The target is a DUF4268 domain-containing protein from Moraxella.

Target sequence: MKLVTLYIPKEKTESFHQWLCDKRNVNGEIKNLTNNPNDFLYIESFSNWIDELDKEDIYEIKSLVGDFSSFTIHWRNNHNLFMFLSEINEIYSFVIDNDNWQKKINTELMKLNFEEFDKWILGKSE

Starting binder: NASYKEAAEIVAEGLKSLEEAQELYAIAAEQLSQVSKGDKRARFNYENLLRKLSFSIMLFKEAQ

A model of the two together, with the target as the first chain:
């Protein structure tokens, strides 16, 4: 089971929710974006970030995208995540925090090829 | 026929999700004593393990 956090500029959050609803025909919280229960990709709002992130992490994220809203992504297939992040990269600025305290802004993250992404997203790079 | 195939797929997904939940539970239980206090990053890592576990349980329930 894999999890990352996604941070999007606060002023873009409503647009992002609407984009996800339009793209996947889902209202409110977003569930499986692949329609394949074996290769799921789920995204949901993460409202407790202020109680859980330390001040240094909040500062770093704000320095990259400003005031932000937070989401968690659960996924099984790394290729599906890579394709989803590539898709939202065309529309939105965002930061990904991998499961090892490394943060990348979308413009840096999407410079990685899939092999490099695969290592980084699992906290195995740097 | 279609009903059997659907049931088999649901059971297979449920078993996979249960296995993932058992692994995450073991990891979380092992780490609990090491992250009992201290900095917020260690606690955030532990909370994320719990989120993964809760999500795996949700997938198992949906496969029922």
């Amino acid at each position: 089971m894999k999890l990352v956090t996604l941070y999007i500029p606060k002023e873009k959050t409503e647009s992002f929710h609407q984009w996800l609803c339009d793209k996947r025909n889902v209202n409110g919280e977003i569930k499986n974006l692949t329609n394949n229960p074996n290769d799921f990709l789920y995204i949901e709002s993460f409202s407790n970030w202020i109680d859980e992130l330390d001040k240094e992490d909040i500062y770093e994220i704000k320095s990259l995208v400003g005031d932000f809203s937070s989401f968690t992504i659960h996924w099984r297939n790394n290729h599906n995540l890579f394709m989803f992040l590539s898709e939202i990269n065309e529309i939105y600025s965002f930061v990904i925090d991998n499961d090892n305290w490394q943060k990348k802004i979308n413009t840096e993250l999407m410079k990685l090829n899939f092999e490099e992404f695969d290592k980084w997203i699992l906290g195995k790079s740097e | 026929n279609a009903s059997y195939k659907e049931a088999a797929e649901i059971v297979a997904e449920g078993l996979k999700s249960l296995e993932e939940a058992q692994e995450l539970y073991a990891i979380a239980a092992e780490q609990l004593s090491q992250v009992s206090k201290g900095d917020k990053r260690a606690r955030f890592n532990y909370e994320n393990l719990l989120r993964k576990l809760s999500f795996s349980i949700m997938l198992f329930k949906e496969a029922q």

All structures and all effects of sequence changes described here are computed predictions, not measurements.

## Mutant 1

Problem: The reference, meaning the best design so far, is the starting binder, which has no reliable pose to read contacts from. Does E47H/F55V, in its helix 3, make it a weaker predicted binder?

Solution: Yes, weaker. The mutant has no reliable pose either, and neither swap can be blamed alone.

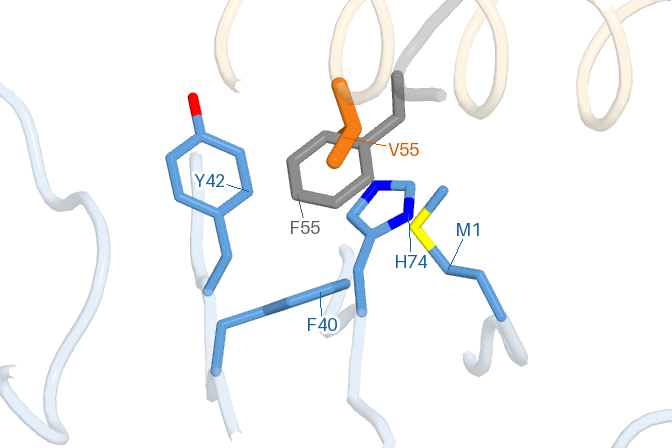
F55V near target M1, F40, Y42 and H74, with the old side chain gray, the new one orange and target residues blue. The close-ups each come from a single predicted structure, whose polar contacts are dashed; only those that persist from model to model count as bonds in the text.

## Mutant 2

Problem: Binder R41, in helix 3, has no established partner. If R41D were made, would you expect a stronger or weaker binder?

Solution: Weaker, by prediction. The charge is reversed, but with both placements uncertain, contacts cannot explain the loss.

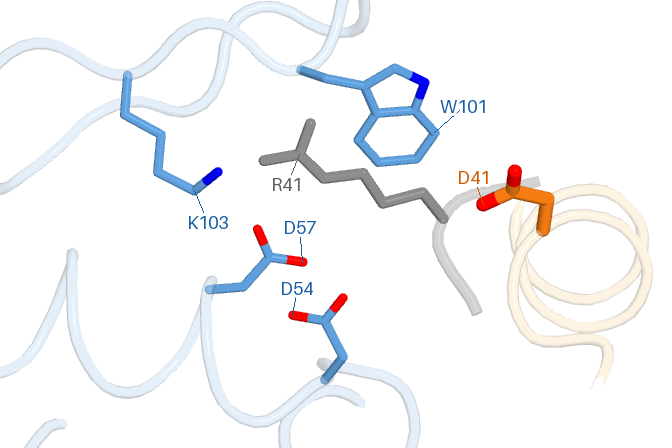
R41D with target D54, D57, W101 and K103.

## Mutant 3

Problem: E47V/F55K removes an acid and trades a ring for a positive charge in helix 3, where contacts are unknown. Does it leave predicted binding intact?

Solution: No, it impairs it. No dependable pose emerges to suggest why.

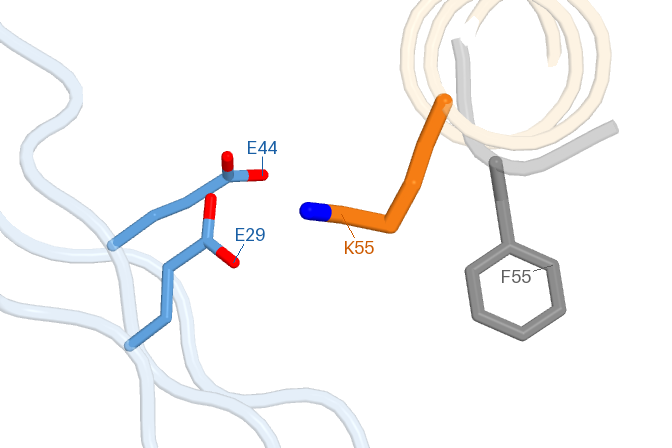
F55K with target E29 and E44, the old binder overlaid on the new pose.

## Mutant 4

Problem: Binder E13 in helix 1 and R41 in helix 3 have no known partners. Does E13H/R41S make this a weaker predicted binder?

Solution: Yes, weaker. Two charged side chains are gone, and the binder's placement stays unresolved.

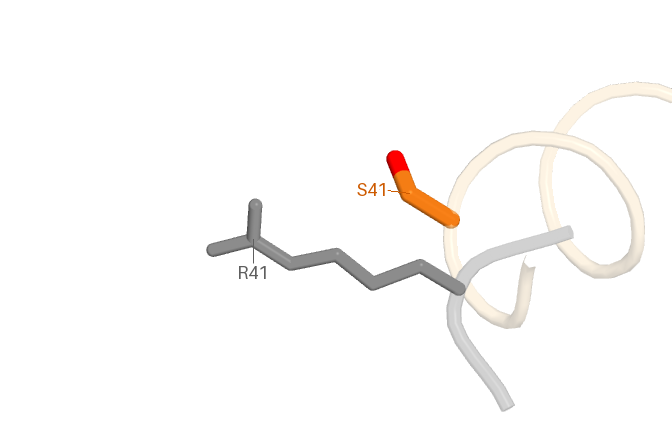
R41S, with the old binder overlaid on the new pose.

## Mutant 5

Problem: F55W/L59Y enlarges two hydrophobic helix 3 residues whose contacts are undefined. Would you expect a stronger or weaker binder?

Solution: Weaker, as modelled. The added aromatic bulk does not settle the binder onto the target.

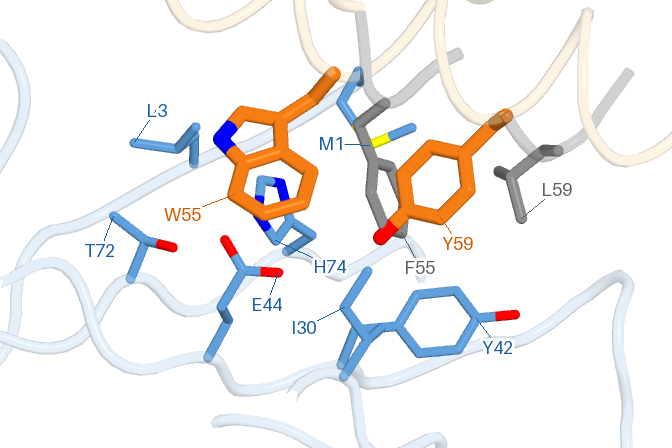
F55W/L59Y with target M1, L3, I30, Y42, E44, T72 and H74.

## Mutant 6

Problem: R41N/F55A shortens two helix 3 side chains, again without known partners. Does it leave predicted binding intact?

Solution: No, it impairs it. The pose remains too uncertain to offer a reason, and the starting binder is still the reference.

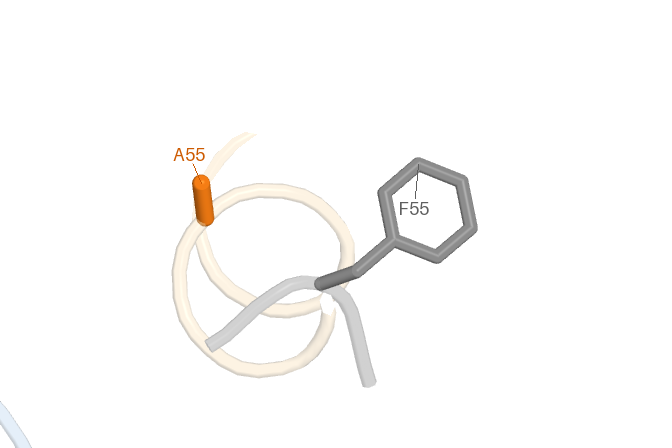
F55A, with the old binder overlaid on the new pose.

## Mutant 7

Problem: Binder A12 lies in helix 1 and K40 in helix 3, neither with assignable contacts. Does A12N/K40G make this a weaker predicted binder?

Solution: No, a stronger one, and it becomes the reference. A credible pose appears, with G40 grazing target E52 and D54 and N12 making no lasting contact. Removing the long lysine may let helix 3 approach, though the swaps are not tested separately.

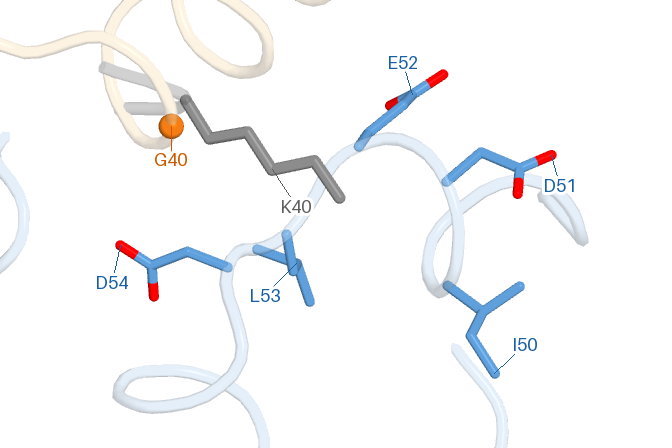
K40G with target I50, D51, E52, L53 and D54.

## Mutant 8

Problem: Binder L24, in helix 2, has no regular target partner, while L59, in helix 3, rests on target F40. If L24M/L59R were made, would you expect stronger or weaker binding?

Solution: Neither; the prediction is comparable to before, so the reference stays. M24 reaches target M1, and R59 keeps target F40 while hydrogen-bonding to the P37 backbone. Target R76 gains a salt bridge to binder E13 but also lies near R59, so repulsion may offset the gains.

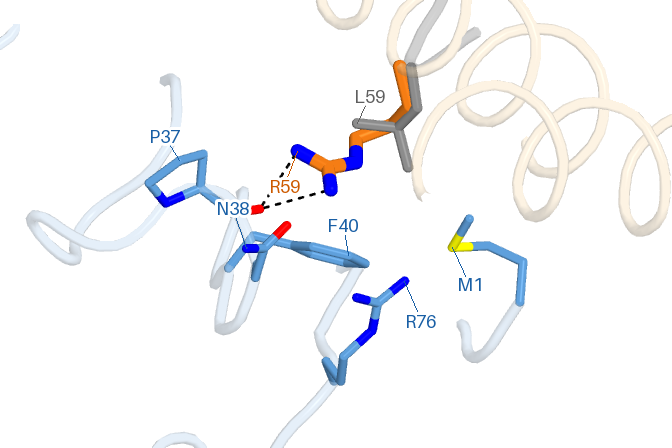
L59R with target M1, P37, N38, F40 and R76.

## Mutant 9

Problem: Neither binder S36, in a loop, nor K61, in helix 3, consistently touches the target. Does S36P/K61R leave predicted binding intact?

Solution: Yes, and it improves it; both swaps carry forward. Neither new residue engages the target. Elsewhere, binder V11 gains a backbone-to-backbone hydrogen bond with target M1, and binder M58 leaves target Y42. Proline might stiffen the loop, but the contacts give no clear explanation.

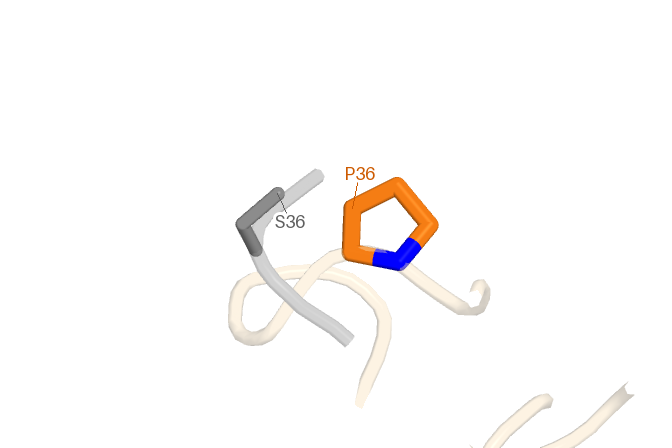
S36P, with the old binder overlaid on the new pose.

## Mutant 10

Problem: Binder R41 forms a salt bridge with target D57 and lies against W101, near the positive K103. One turn along, binder F44 nestles among target T5, F46, E52, L53 and W101. Does R41A/F44A make this a weaker predicted binder?

Solution: Yes, far weaker, and the pose becomes unreliable. Alanine can replace neither the charge pair nor the ring's broad packing, so one or both probably anchor the helix.

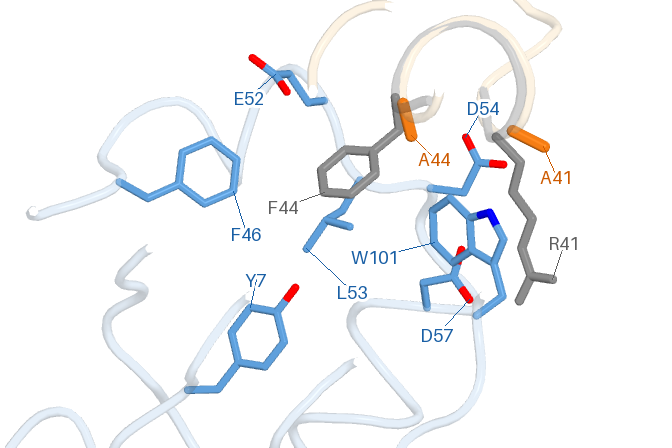
R41A/F44A overlaid on the earlier pose, with target Y7, F46, E52, L53, D54, D57 and W101.

## Mutant 11

Problem: Binder F44 occupies that same pocket, while N48, another turn along, touches target L3 and hydrogen-bonds to D99. If F44M/N48W were made, would you expect a stronger or weaker binder?

Solution: Weaker, by prediction, with no trustworthy pose. Tryptophan may be too bulky for a site that fits a small amide, although its effect cannot be separated from methionine's.

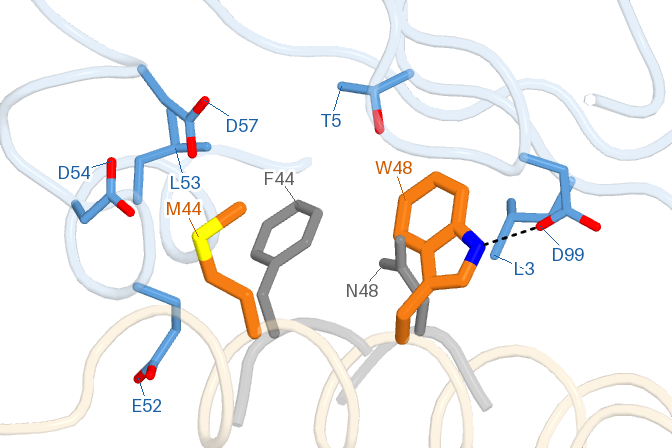
F44M/N48W with target L3, T5, E52, L53, D54, D57 and D99.

## Mutant 12

Problem: Binder F55, in helix 3, now lies against target M1, F40, Y42 and H74. Does F55V leave predicted binding intact?

Solution: Yes, and it improves it, giving a new reference. V55 keeps all those partners except F40. Binder N12 and M58 gain contact with target K2 and Y42 respectively, while binder R51 loses target L3. A smaller hydrophobic group may let the helix seat better. Mutant 1 also had this swap, but paired with another and in a binder without a settled pose.

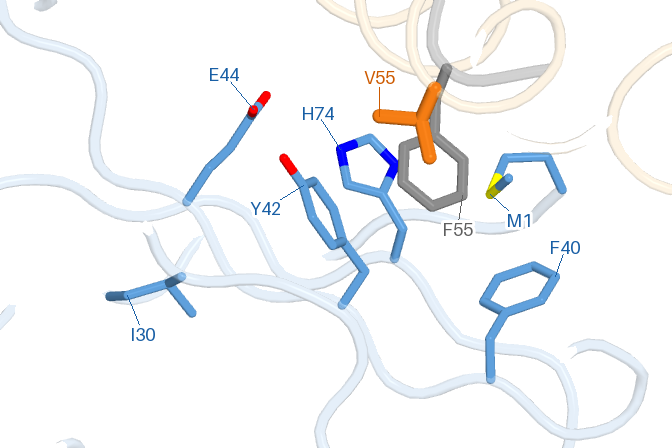
F55V with target M1, I30, F40, Y42, E44 and H74.

## Mutant 13

Problem: Binder F44 still contacts target T5, F46, E52, L53 and W101. Does F44L make this a weaker predicted binder?

Solution: No, predicted binding is about unchanged, and the reference keeps F44. Leucine loses target T5 and F46 but picks up W49, while the salt bridge to target E52 passes from binder R51 to R43. The pocket seems to accept another sizeable hydrophobic side chain.

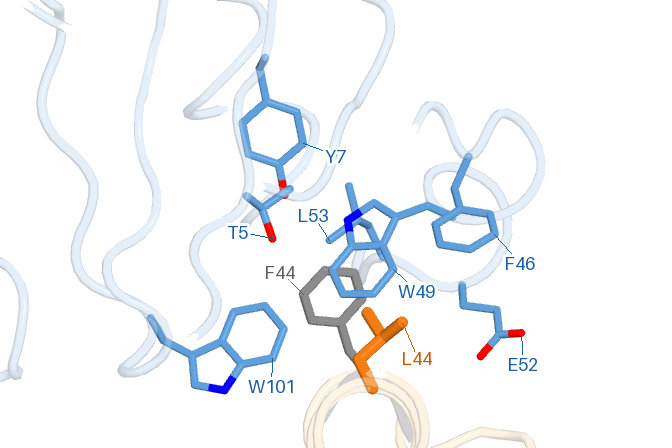
F44L with target T5, Y7, F46, W49, E52, L53 and W101.

## Mutant 14

Problem: In helix 3, binder E47 presses against the like-charged target E52, while binder E62 has no stable contact. If E47D/E62M were made, would you expect stronger or weaker binding?

Solution: Much weaker, as modelled, and the pose is no longer dependable. Aspartate keeps the negative charge and favors helices less than glutamate does. That may contribute, but so may E62M, and the contacts do not explain so large a drop.

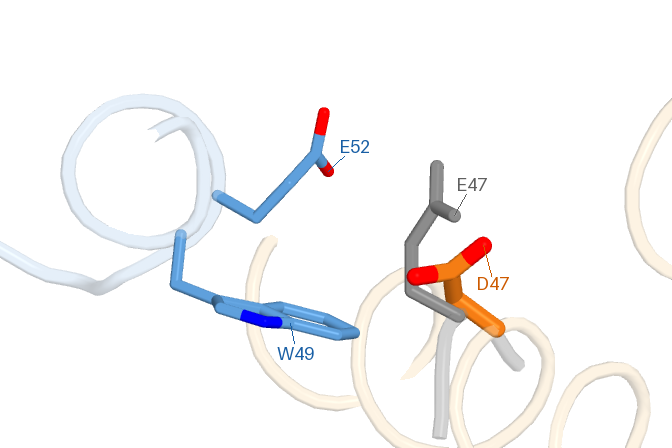
E47D with target W49 and E52.

## Mutant 15

Problem: Binder A7, in helix 1, has no lasting contact, and F44 sits among target T5, F46, E52, L53 and W101. Does A7I/F44M leave predicted binding intact?

Solution: Yes, and it improves it, so both swaps enter the reference. I7 finds no partner, and M44 touches target W49 and W101. Binder R51 regains target L3 but loses its salt bridge to E52, and binder N48 loses its hydrogen bond to target D99. These contacts do not account for the gain; isoleucine might help the binder's own packing.

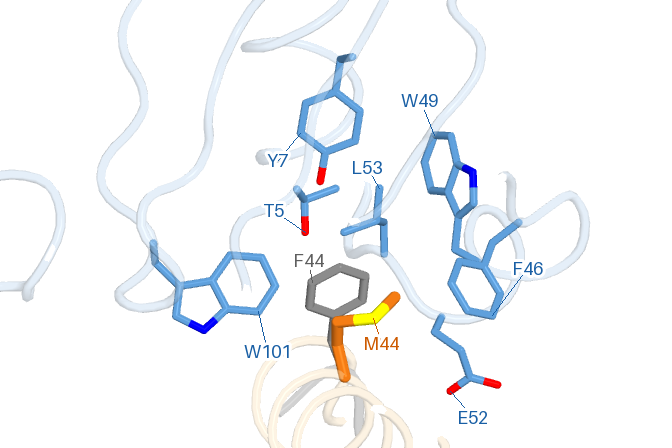
F44M with target T5, Y7, F46, W49, E52, L53 and W101.

## Mutant 16

Problem: In helix 3, binder R51 lies along target L3 and F46, and binder L59 meets target F40. Does R51Y/L59I make this a weaker predicted binder?

Solution: Yes, far weaker, with no reliable placement. A rigid tyrosine may not fit where flexible arginine does, or the beta-branched isoleucine may sit poorly against target F40. Either swap could be responsible.

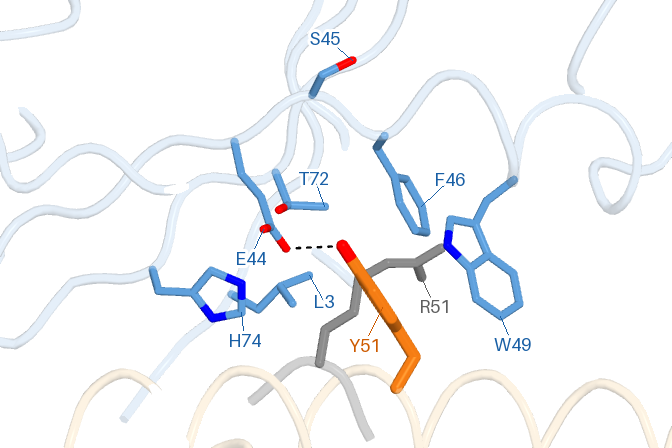
R51Y with target L3, E44, S45, F46, W49, T72 and H74.

## Mutant 17

Problem: Binder E47 remains close to target E52, another acid. If E47H were made, would you expect a stronger or weaker binder?

Solution: Stronger, by prediction, and the swap is kept. H47 rests against target W49 and E52 and hydrogen-bonds to both. Binder R51 gains a salt bridge with target E44, while binder R43 and M58 meet target E52 and Y42 respectively. Histidine probably relieves the repulsion while offering a polar ring. Both swaps of mutant 1 are now in the reference, showing how much the surrounding sequence matters.

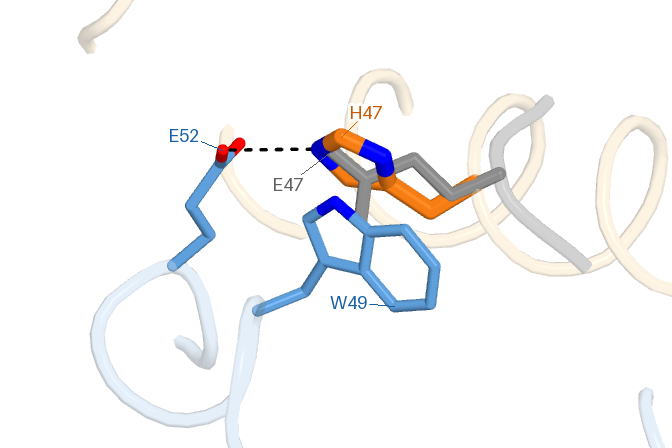
E47H with target W49 and E52.

## Mutant 18

Problem: Binder Q31, in helix 2, has no regular partner, and M44 touches target W49, L53 and W101. Does Q31N/M44F leave predicted binding intact?

Solution: Yes, and it improves it; this becomes the reference. N31 stays unengaged, while the restored F44 keeps methionine's partners and adds target T5, F46 and I50. Binder N48 gains hydrogen bonds to target W49 and D99, though those from binder G40 to target D54 and binder H47 to target W49 disappear. Fuller packing by the ring is a likely reason, but Q31N may contribute.

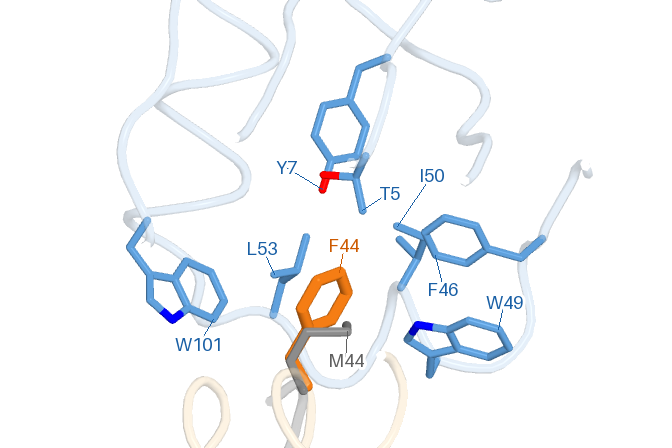
M44F with target T5, Y7, F46, W49, I50, L53 and W101.

## Mutant 19

Problem: In helix 3, binder K52 runs along target M1, K2 and L3 and forms a salt bridge with D99, while binder M58 touches target Y42. Does K52I/M58F make this a weaker predicted binder?

Solution: Yes, far weaker. I52 contacts target M1, L3 and H74 but cannot pair with D99, and F58 has no stable partner. Binder N45 and N48 also lose their hydrogen bonds to target W101 and D99. Disruption of this polar network plausibly matters, as may the lost packing at position 58.

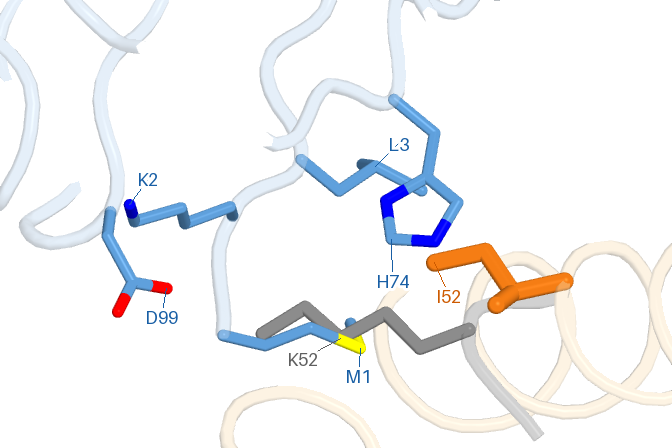
K52I with target M1, K2, L3, H74 and D99.

## What the predictions favor

The best design overall is mutant 18: NASYKEIAEIVNEGLKSLEEAQELYAIAAENLSQVPKGDGRARFNYHNLLRKLSVSIMLFREAQ

It carries A7I/A12N/Q31N/S36P/K40G/E47H/F55V/K61R, has a confidently modelled interface, and is predicted to bind far better than the start.

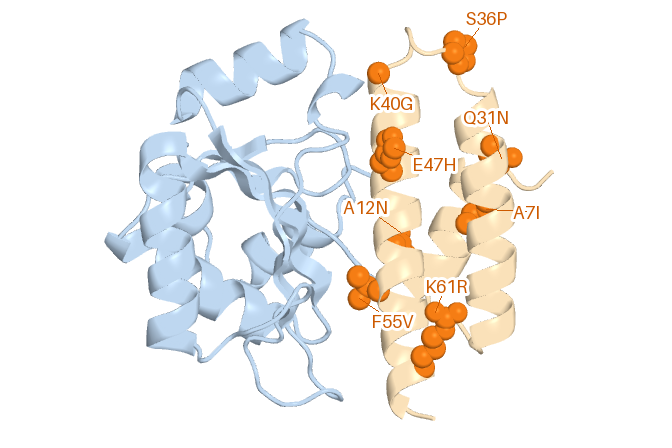
The final complex, with the target pale blue, the binder pale orange and side chains that differ from the start as orange spheres.

Binder helix 3 carries the interface, helped by a backbone hydrogen bond from V11 to target M1. The predictions favor a large hydrophobic residue at position 44, facing target F46, W49, L53 and W101. Phenylalanine makes the broadest contact, though leucine and methionine can serve. At 55, compact valine is preferred against target M1, Y42 and H74, with binder M58 and L59 covering the target's F40 and Y42 patch.

Around this packing, the favored design meets target acids with positive residues: binder R41, R43, R51 and K52 pair with target D57, E52, E44 and D99 respectively. Binder N45, H47 and N48 add hydrogen bonds, with histidine preferred over an acid beside target E52. Glycine at 40 accompanies the first credible pose and is worth keeping.

The predictions argue against stripping 41 and 44 to alanine, putting bulky rings at 48, 51 or 58, and removing the charge at 52. Each of these warnings comes from paired swaps, so the individual costs remain uncertain.